The target was a cyclic nucleotide-binding domain-containing protein from Chryseobacterium: MIFNEELLLSLGAEMQTYKANEVIFTEGGQPNYFYQIIHGSVKLNNYQEDGREFIHSVPFKGHCFGETFLFSEVPYPINAIALEDSDILRLPKLKFLAF

The starting design was a 74-residue minibinder: MELKDYVKALDEAKDNLEEFKRIYKEFDKALLKVLEKKGIEYKQYYSYIIKNGYPIGEVVLKFLLRYLLKKAQQ

Computed backbone of the complex, before any changes:
Amino acid sequence: MIFNEELLLSLGAEMQTYKANEVIFTEGGQPNYFYQIIHGSVKLNNYQEDGREFIHSVPFKGHCFGETFLFSEVPYPINAIALEDSDILRLPKLKFLAF
Amino acid sequence: MELKDYVKALDEAKDNLEEFKRIYKEFDKALLKVLEKKGIEYKQYYSYIIKNGYPIGEVVLKFLLRYLLKKAQQ
Repeated sequence: MIFNEELLLSLGAEMQTYKANEVIFTEGGQPNYFYQIIHGSVKLNNYQEDGREFIHSVPFKGHCFGETFLFSEVPYPINAIALEDSDILRLPKLKFLAF
Repeated sequence: MELKDYVKALDEAKDNLEEFKRIYKEFDKALLKVLEKKGIEYKQYYSYIIKNGYPIGEVVLKFLLRYLLKKAQQ
């Protein structure tokens, strides 16, 4: 686990719950959050034009995702989808980069 | 600059937010040009950086740790 949960909560992180197959963010969306998985797992994928899936990685408990794109000026290039019921802390970018 | 040089520069920005943001912007531009030159679609961006061993995620997390610890002390 990269960040202490109490630290993230003190910085304004929100505990989110996702059901299996629930979309967390989509390709084309704006990178507004840093995510850390407390329980469960997430797939980071794309869909090809013919609808076939390509899975880039599967972060799980203790791993972070979405951080790669926090400073990018382009939209998310991938989707994040819960693979199972998951508990995920998300920290709004504006809470820690605004000053 | 090559992509690996941007990764190094990002790490060397330490906890300097404006410098990290500036370098990341240049990295984005450089990466998009590499993808275009190779005929790789933008949606393959994430796979490309992982496959070629660019530790961008790690570098961003290290910056966040440094930056957030600095803010916690203020």

The site centred on a target loop running from Glu67 to Ile78, which presented Phe69, Phe71, Val74 and Pro77 alongside the polar Ser72 and Glu73. The binder's second, third and fourth helices all met this loop, and the fourth also covered a hydrophobic patch formed by target Phe3, Leu11, Phe34 and Phe96. All structures and outcomes described here were computed, and none was measured. Each round began from the working design, meaning the best one so far.

Following Tyr24Phe and Leu61Pro in round 1, the complex showed greatly impaired predicted binding. Binder Tyr24 had hydrogen-bonded to the backbone of target Thr68, while Leu61 had rested against target Phe34, Cys64 and Glu67. The variant could not be placed reliably. Proline lacks the backbone hydrogen a helix needs, so disruption of the fourth helix was a reasonable suspect. The pair was discarded.

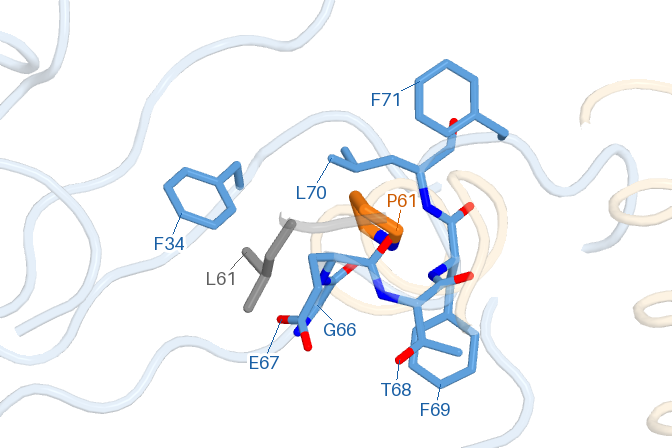
Leu61Pro is laid onto the earlier pose, with the old side chain gray, the new one orange and target residues, including Phe34 and Glu67, blue. Here and below, any dashes link polar atoms that lie close in one sampled model; only those that persist from model to model count as bonds in the text.

In round 2, the binder with Asp28Glu and Leu65Glu was expected to bind more avidly than the working design. Binder Glu28 kept the hydrogen bonds to target Ser72 and the Glu73 backbone and, being one carbon longer, also reached Val74. Binder Glu65 only grazed target Met1 and Phe3, where leucine had packed against Phe3, and binder Lys71 lost contact with target Phe99. The added reach at position 28 may explain the gain, though neither edit was tested alone. Both were carried forward.

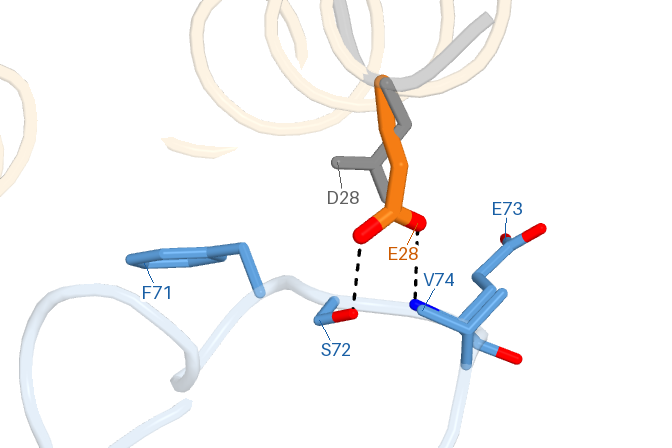
Asp28Glu is shown beside target Ser72, Glu73 and Val74.

After Ser47Gly and Val60Thr in round 3, the modelled interface was plausibly far less stable, and neither edit was kept. Binder Ser47 had only brushed target Phe54 and His56, whereas Val60 had sat against target Glu67 and Phe71. No dependable structure emerged. Threonine resembles valine in shape but trades a methyl for a hydroxyl, which could be costly to bury beside a phenyl ring.

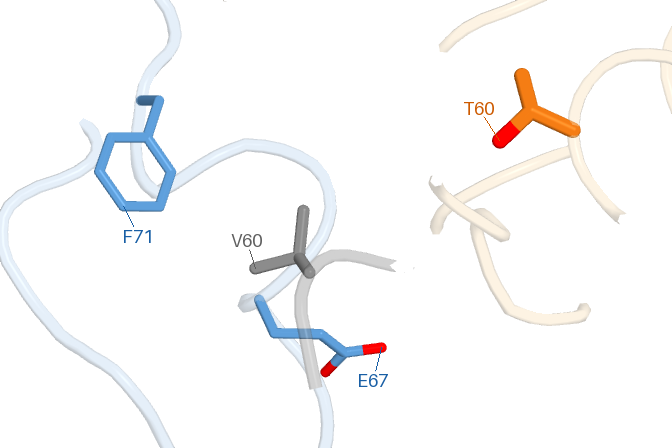
Val60Thr is overlaid on the earlier pose near target Glu67 and Phe71.

Round 4 modified the binder through Glu28Trp and Leu68Phe, and its predicted affinity fell. Binder Trp28 touched target Phe69, Ser72 and Val74 but gave up both of glutamate's hydrogen bonds. Binder Phe68 retained leucine's contacts and added target Leu8 and Leu91. Elsewhere some packing was gained, but binder Tyr42 lost target Val74, and binder Tyr45 lost target Phe69 and Pro77. The bulky tryptophan may have unsettled the fit around the loop. The working design stood.

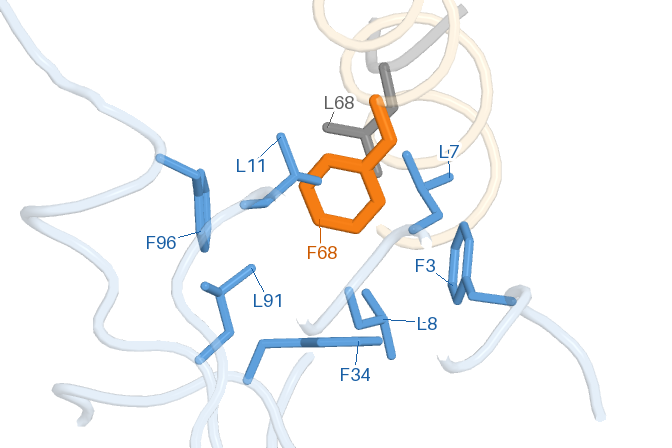
Leu68Phe appears among target Phe3, Leu8, Leu11, Leu91 and Phe96.

Following Lys43Ser, Tyr45Leu and Ser47Tyr in round 5, computed binding was severely impaired, and the edits were dropped. In the binder's third helix, Lys43 had hydrogen-bonded to the backbone of target Tyr47, and Tyr45 had lain against target Phe69 and Pro77. Shortening both while enlarging residue 47 might have spoiled the fit, but without a trustworthy pose the cause remained open.

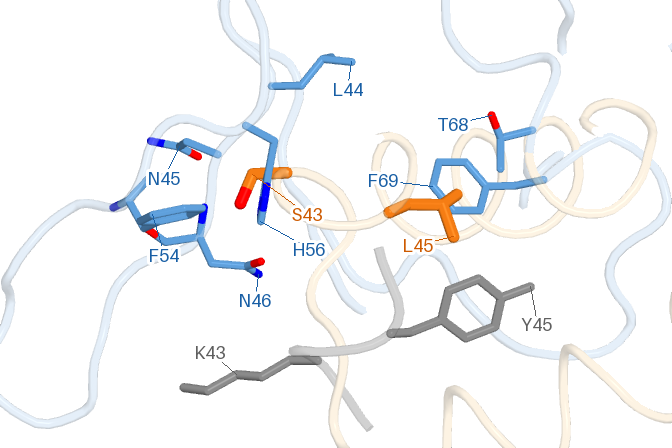
Lys43Ser and Tyr45Leu are laid onto the earlier pose, with target Asn46, His56 and Phe69 in view.

In round 6, the binder with Phe20Trp, Tyr42Glu and Leu64Met was expected to bind far less avidly and was set aside. Binder Phe20 had contacted target Phe71, Tyr42 had covered target Val74 and Pro77, and Leu64 had occupied the hydrophobic patch. The new contacts could not be established. Putting a charge on a nonpolar stretch of the loop seemed unfavorable, although any of the edits could have contributed.

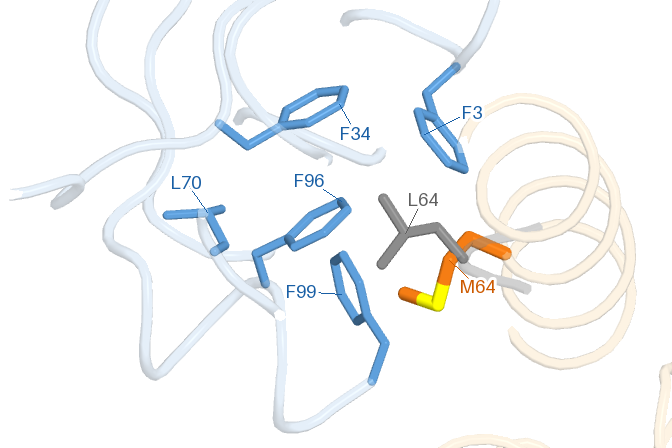
Leu64Met is shown with target Phe3, Phe34, Leu70 and Phe96.

The predicted interface after Leu61Phe and Leu64Tyr in round 7 was much less stable. Binder Phe61 gained target Met1 but lost Phe34 and Glu67, while binder Tyr64 kept leucine's partners and added target Leu91. Two rings on adjacent helical turns may have been too bulky for a surface that accommodated leucines, so the working design kept its original pair.

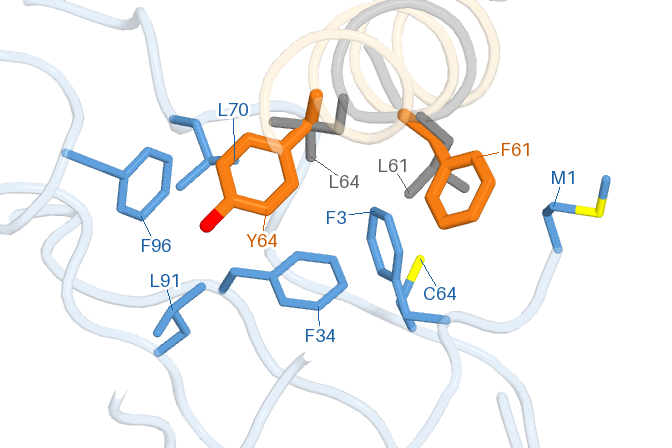
Leu61Phe and Leu64Tyr appear with target Met1, Phe3, Phe34, Cys64 and Phe96.

Round 8 introduced Lys25Leu, Lys43Phe and Tyr67Met, and modelled affinity declined. Binder Leu25 still touched target Glu73 but could not form lysine's salt bridge. Binder Phe43 exchanged the hydrogen bond to target Tyr47 for packing against Asn46, and binder Met67 met target Phe99 where tyrosine had skimmed Phe96. The new packing apparently did not repay the lost polar interactions, and nothing was retained.

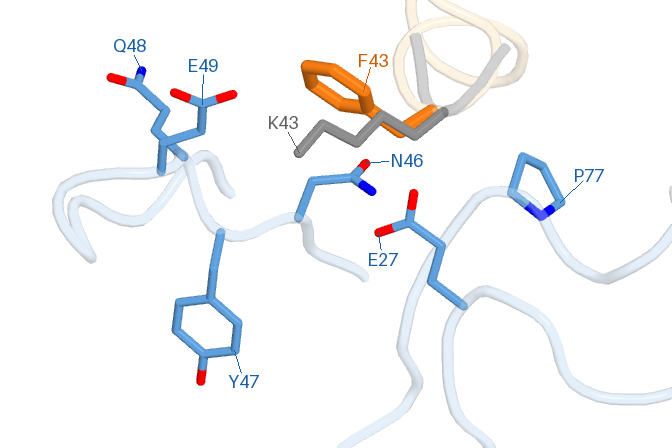
Lys43Phe is shown near target Glu27, Asn46 and Tyr47.

Following Leu17Ile and Val60His in round 9, the complex showed sharply impaired predicted binding, and the pair was rejected. Both original residues had flanked target Phe71. No convincing arrangement was found for the variant. Histidine is larger and more polar than valine and may have fitted poorly beside that ring, while isoleucine's branching could also have altered the packing.

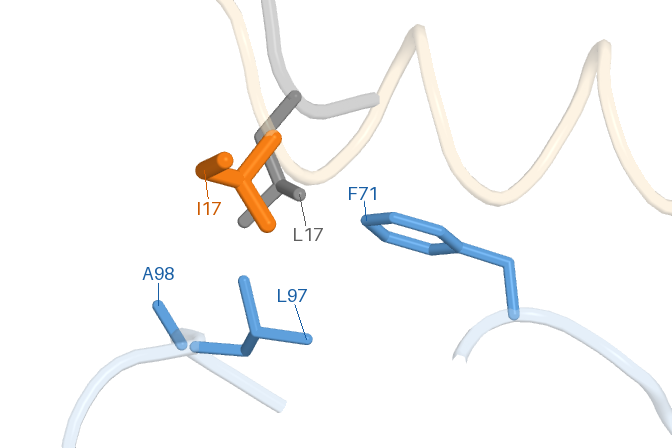
Leu17Ile is superimposed on the earlier pose beside target Phe71, Leu97 and Ala98.

In round 10, the binder with Tyr24Leu and Glu41His was predicted to bind less avidly than the working design, which stayed in place. Binder Leu24 held on to target Phe71 but lost Ser72 and the hydrogen bond to Thr68, and binder His41 scarcely reached target Glu49. Although binder Lys43 gained a backbone hydrogen bond with target Asn46, binder Tyr42 lost its hold on target Val74, Pro75 and Pro77. Reduced coverage of the loop was a likely explanation.

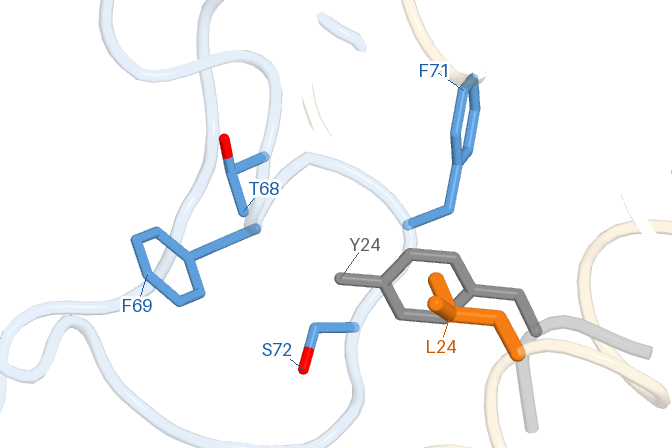
Tyr24Leu appears with target Thr68, Phe69, Phe71 and Ser72.

After Lys25Val and Tyr42Trp in round 11, the computed interface was plausibly as stable as before. Binder Val25 touched target Glu73 without a salt bridge. Binder Trp42 lost the hydrogen bond to the backbone of target Pro75 but spread along Val74 through Pro77. Broader packing may have offset those losses, or the bonds may have mattered little. The edits were not adopted.

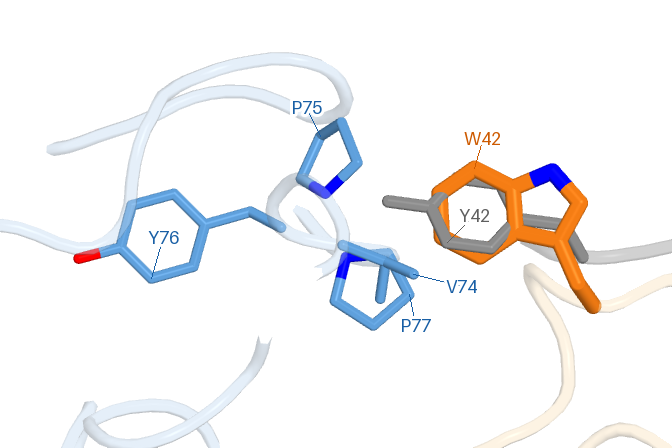
Tyr42Trp is shown against target Val74, Pro75, Tyr76 and Pro77.

Round 12 changed the binder through Lys25Arg, Tyr45Arg and Val60Ser, and its predicted affinity fell steeply. The variant's placement was too uncertain to read contacts from. Position 25 kept its charge, but the other edits put polar groups where binder Tyr45 had met target Phe69 and binder Val60 had met target Phe71. Lost hydrophobic packing was the probable cost, and the set was discarded.

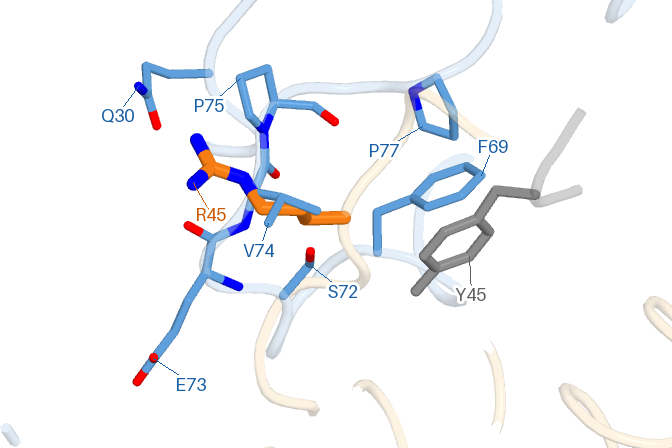
Tyr45Arg is laid onto the earlier pose near target Phe69, Val74 and Pro77.

Following Glu19Ala, Tyr24Phe and Ser47Gly in round 13, the complex showed improved predicted binding, and all three entered the working design. Binder Phe24 stayed against target Phe71 and Ser72 without the hydrogen bond to Thr68. Binder Gly47 lightly touched target His56, and position 19 made no consistent contact before or after. These contacts did not explain the gain. Still, Tyr24Phe and Ser47Gly were evidently tolerable here, which pointed to Leu61Pro and Val60Thr as the likelier liabilities in rounds 1 and 3.

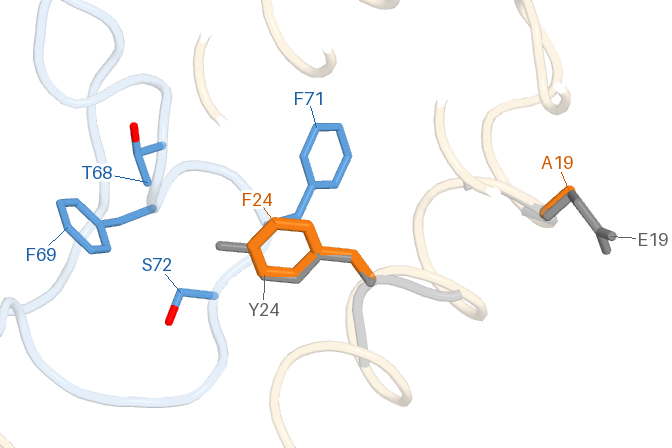
Tyr24Phe and Glu19Ala are shown with target Thr68, Phe69, Phe71 and Ser72.

In round 14, the binder with Lys43Arg and Leu68Phe was expected to bind about as avidly as the working design. Binder Arg43 kept lysine's contacts and added a salt bridge to target Glu27, while binder Phe68 extended to target Leu7 and Leu8. Extra contacts thus brought no clear benefit, and the edits were left out. The result did suggest that Glu28Trp had been the main problem in round 4.

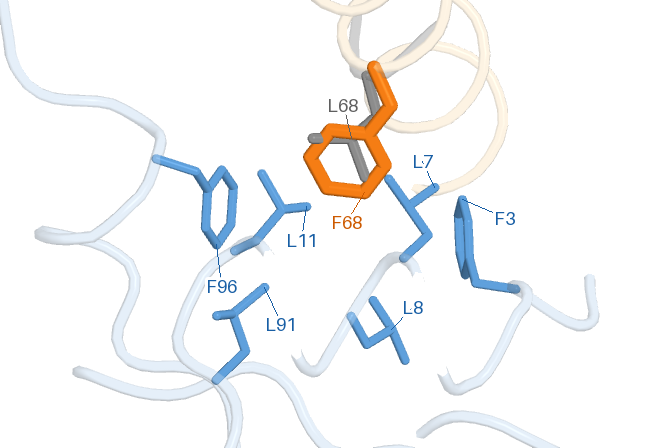
Leu68Phe appears among target Phe3, Leu7, Leu8, Leu11 and Phe96.

The modelled interface after Phe24Ile, Lys43Arg and Leu64Ile in round 15 was far less stable. Binder Arg43 again paired with target Glu27, but Ile24 lost target Ser72 and Ile64 lost target Leu70. Since the arginine had just been tolerated, suspicion fell on the isoleucines, which branch close to the backbone and may have filled these helical sites poorly. None of the edits was kept.

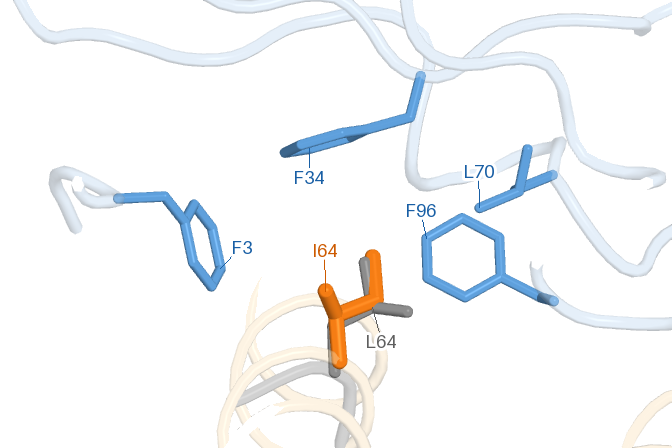
Leu64Ile is shown with target Phe3, Phe34, Leu70 and Phe96.

Round 16 brought Tyr42Asp and Val60Ser, and predicted affinity dropped sharply, leaving the working design unchanged. No reliable complex was obtained. Small polar side chains had replaced the binder's ring over target Val74 and Pro77 and its valine beside target Phe71, probably weakening the packing at both places.

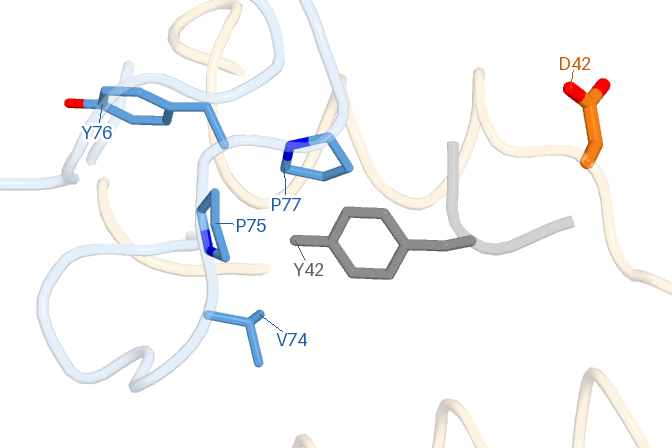
Tyr42Asp is overlaid on the earlier pose beside target Val74, Pro75, Tyr76 and Pro77.

The best design overall came from round 13 and was predicted to bind far better than the start. It carried Glu19Ala, Tyr24Phe, Asp28Glu, Ser47Gly and Leu65Glu: MELKDYVKALDEAKDNLEAFKRIFKEFEKALLKVLEKKGIEYKQYYGYIIKNGYPIGEVVLKFLERYLLKKAQQ

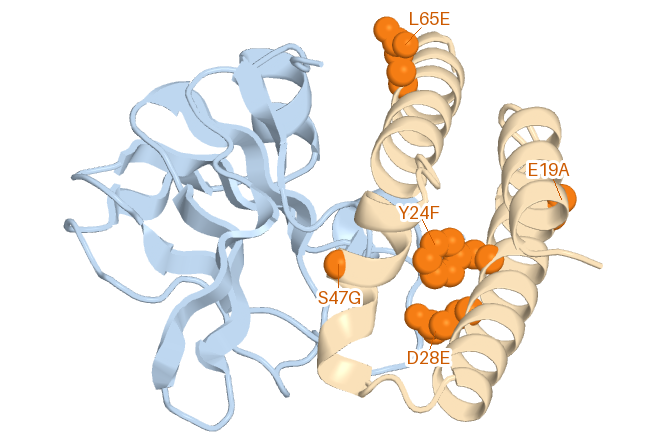
The final complex is shown with the target pale blue, the binder pale orange and the side chains that differ from the start as orange spheres.

The predictions favored a binder that enclosed target Phe71 with nonpolar side chains, including Leu17, Phe20, Val60, Phe63 and an aromatic ring at position 24, whose hydroxyl was dispensable. Along the rest of the loop, they favored a glutamate at binder position 28 to hydrogen-bond with target Ser72 and Glu73, a large aromatic at 42 and tyrosine at 45. Binder Tyr46 also packed broadly but was never varied. Lysine or arginine at binder position 43 reached the backbone of target Tyr47. The hydrophobic patch was best served by binder leucines at 61 and 64, with leucine or phenylalanine at 68.

The predictions disfavored designs with polar replacements for binder Val60, acids at 42, aliphatic residues at 24, tryptophan at 28, proline at 61 or paired rings at 61 and 64. Because the edits always came in groups, each of these preferences remained an inference from the combinations tried.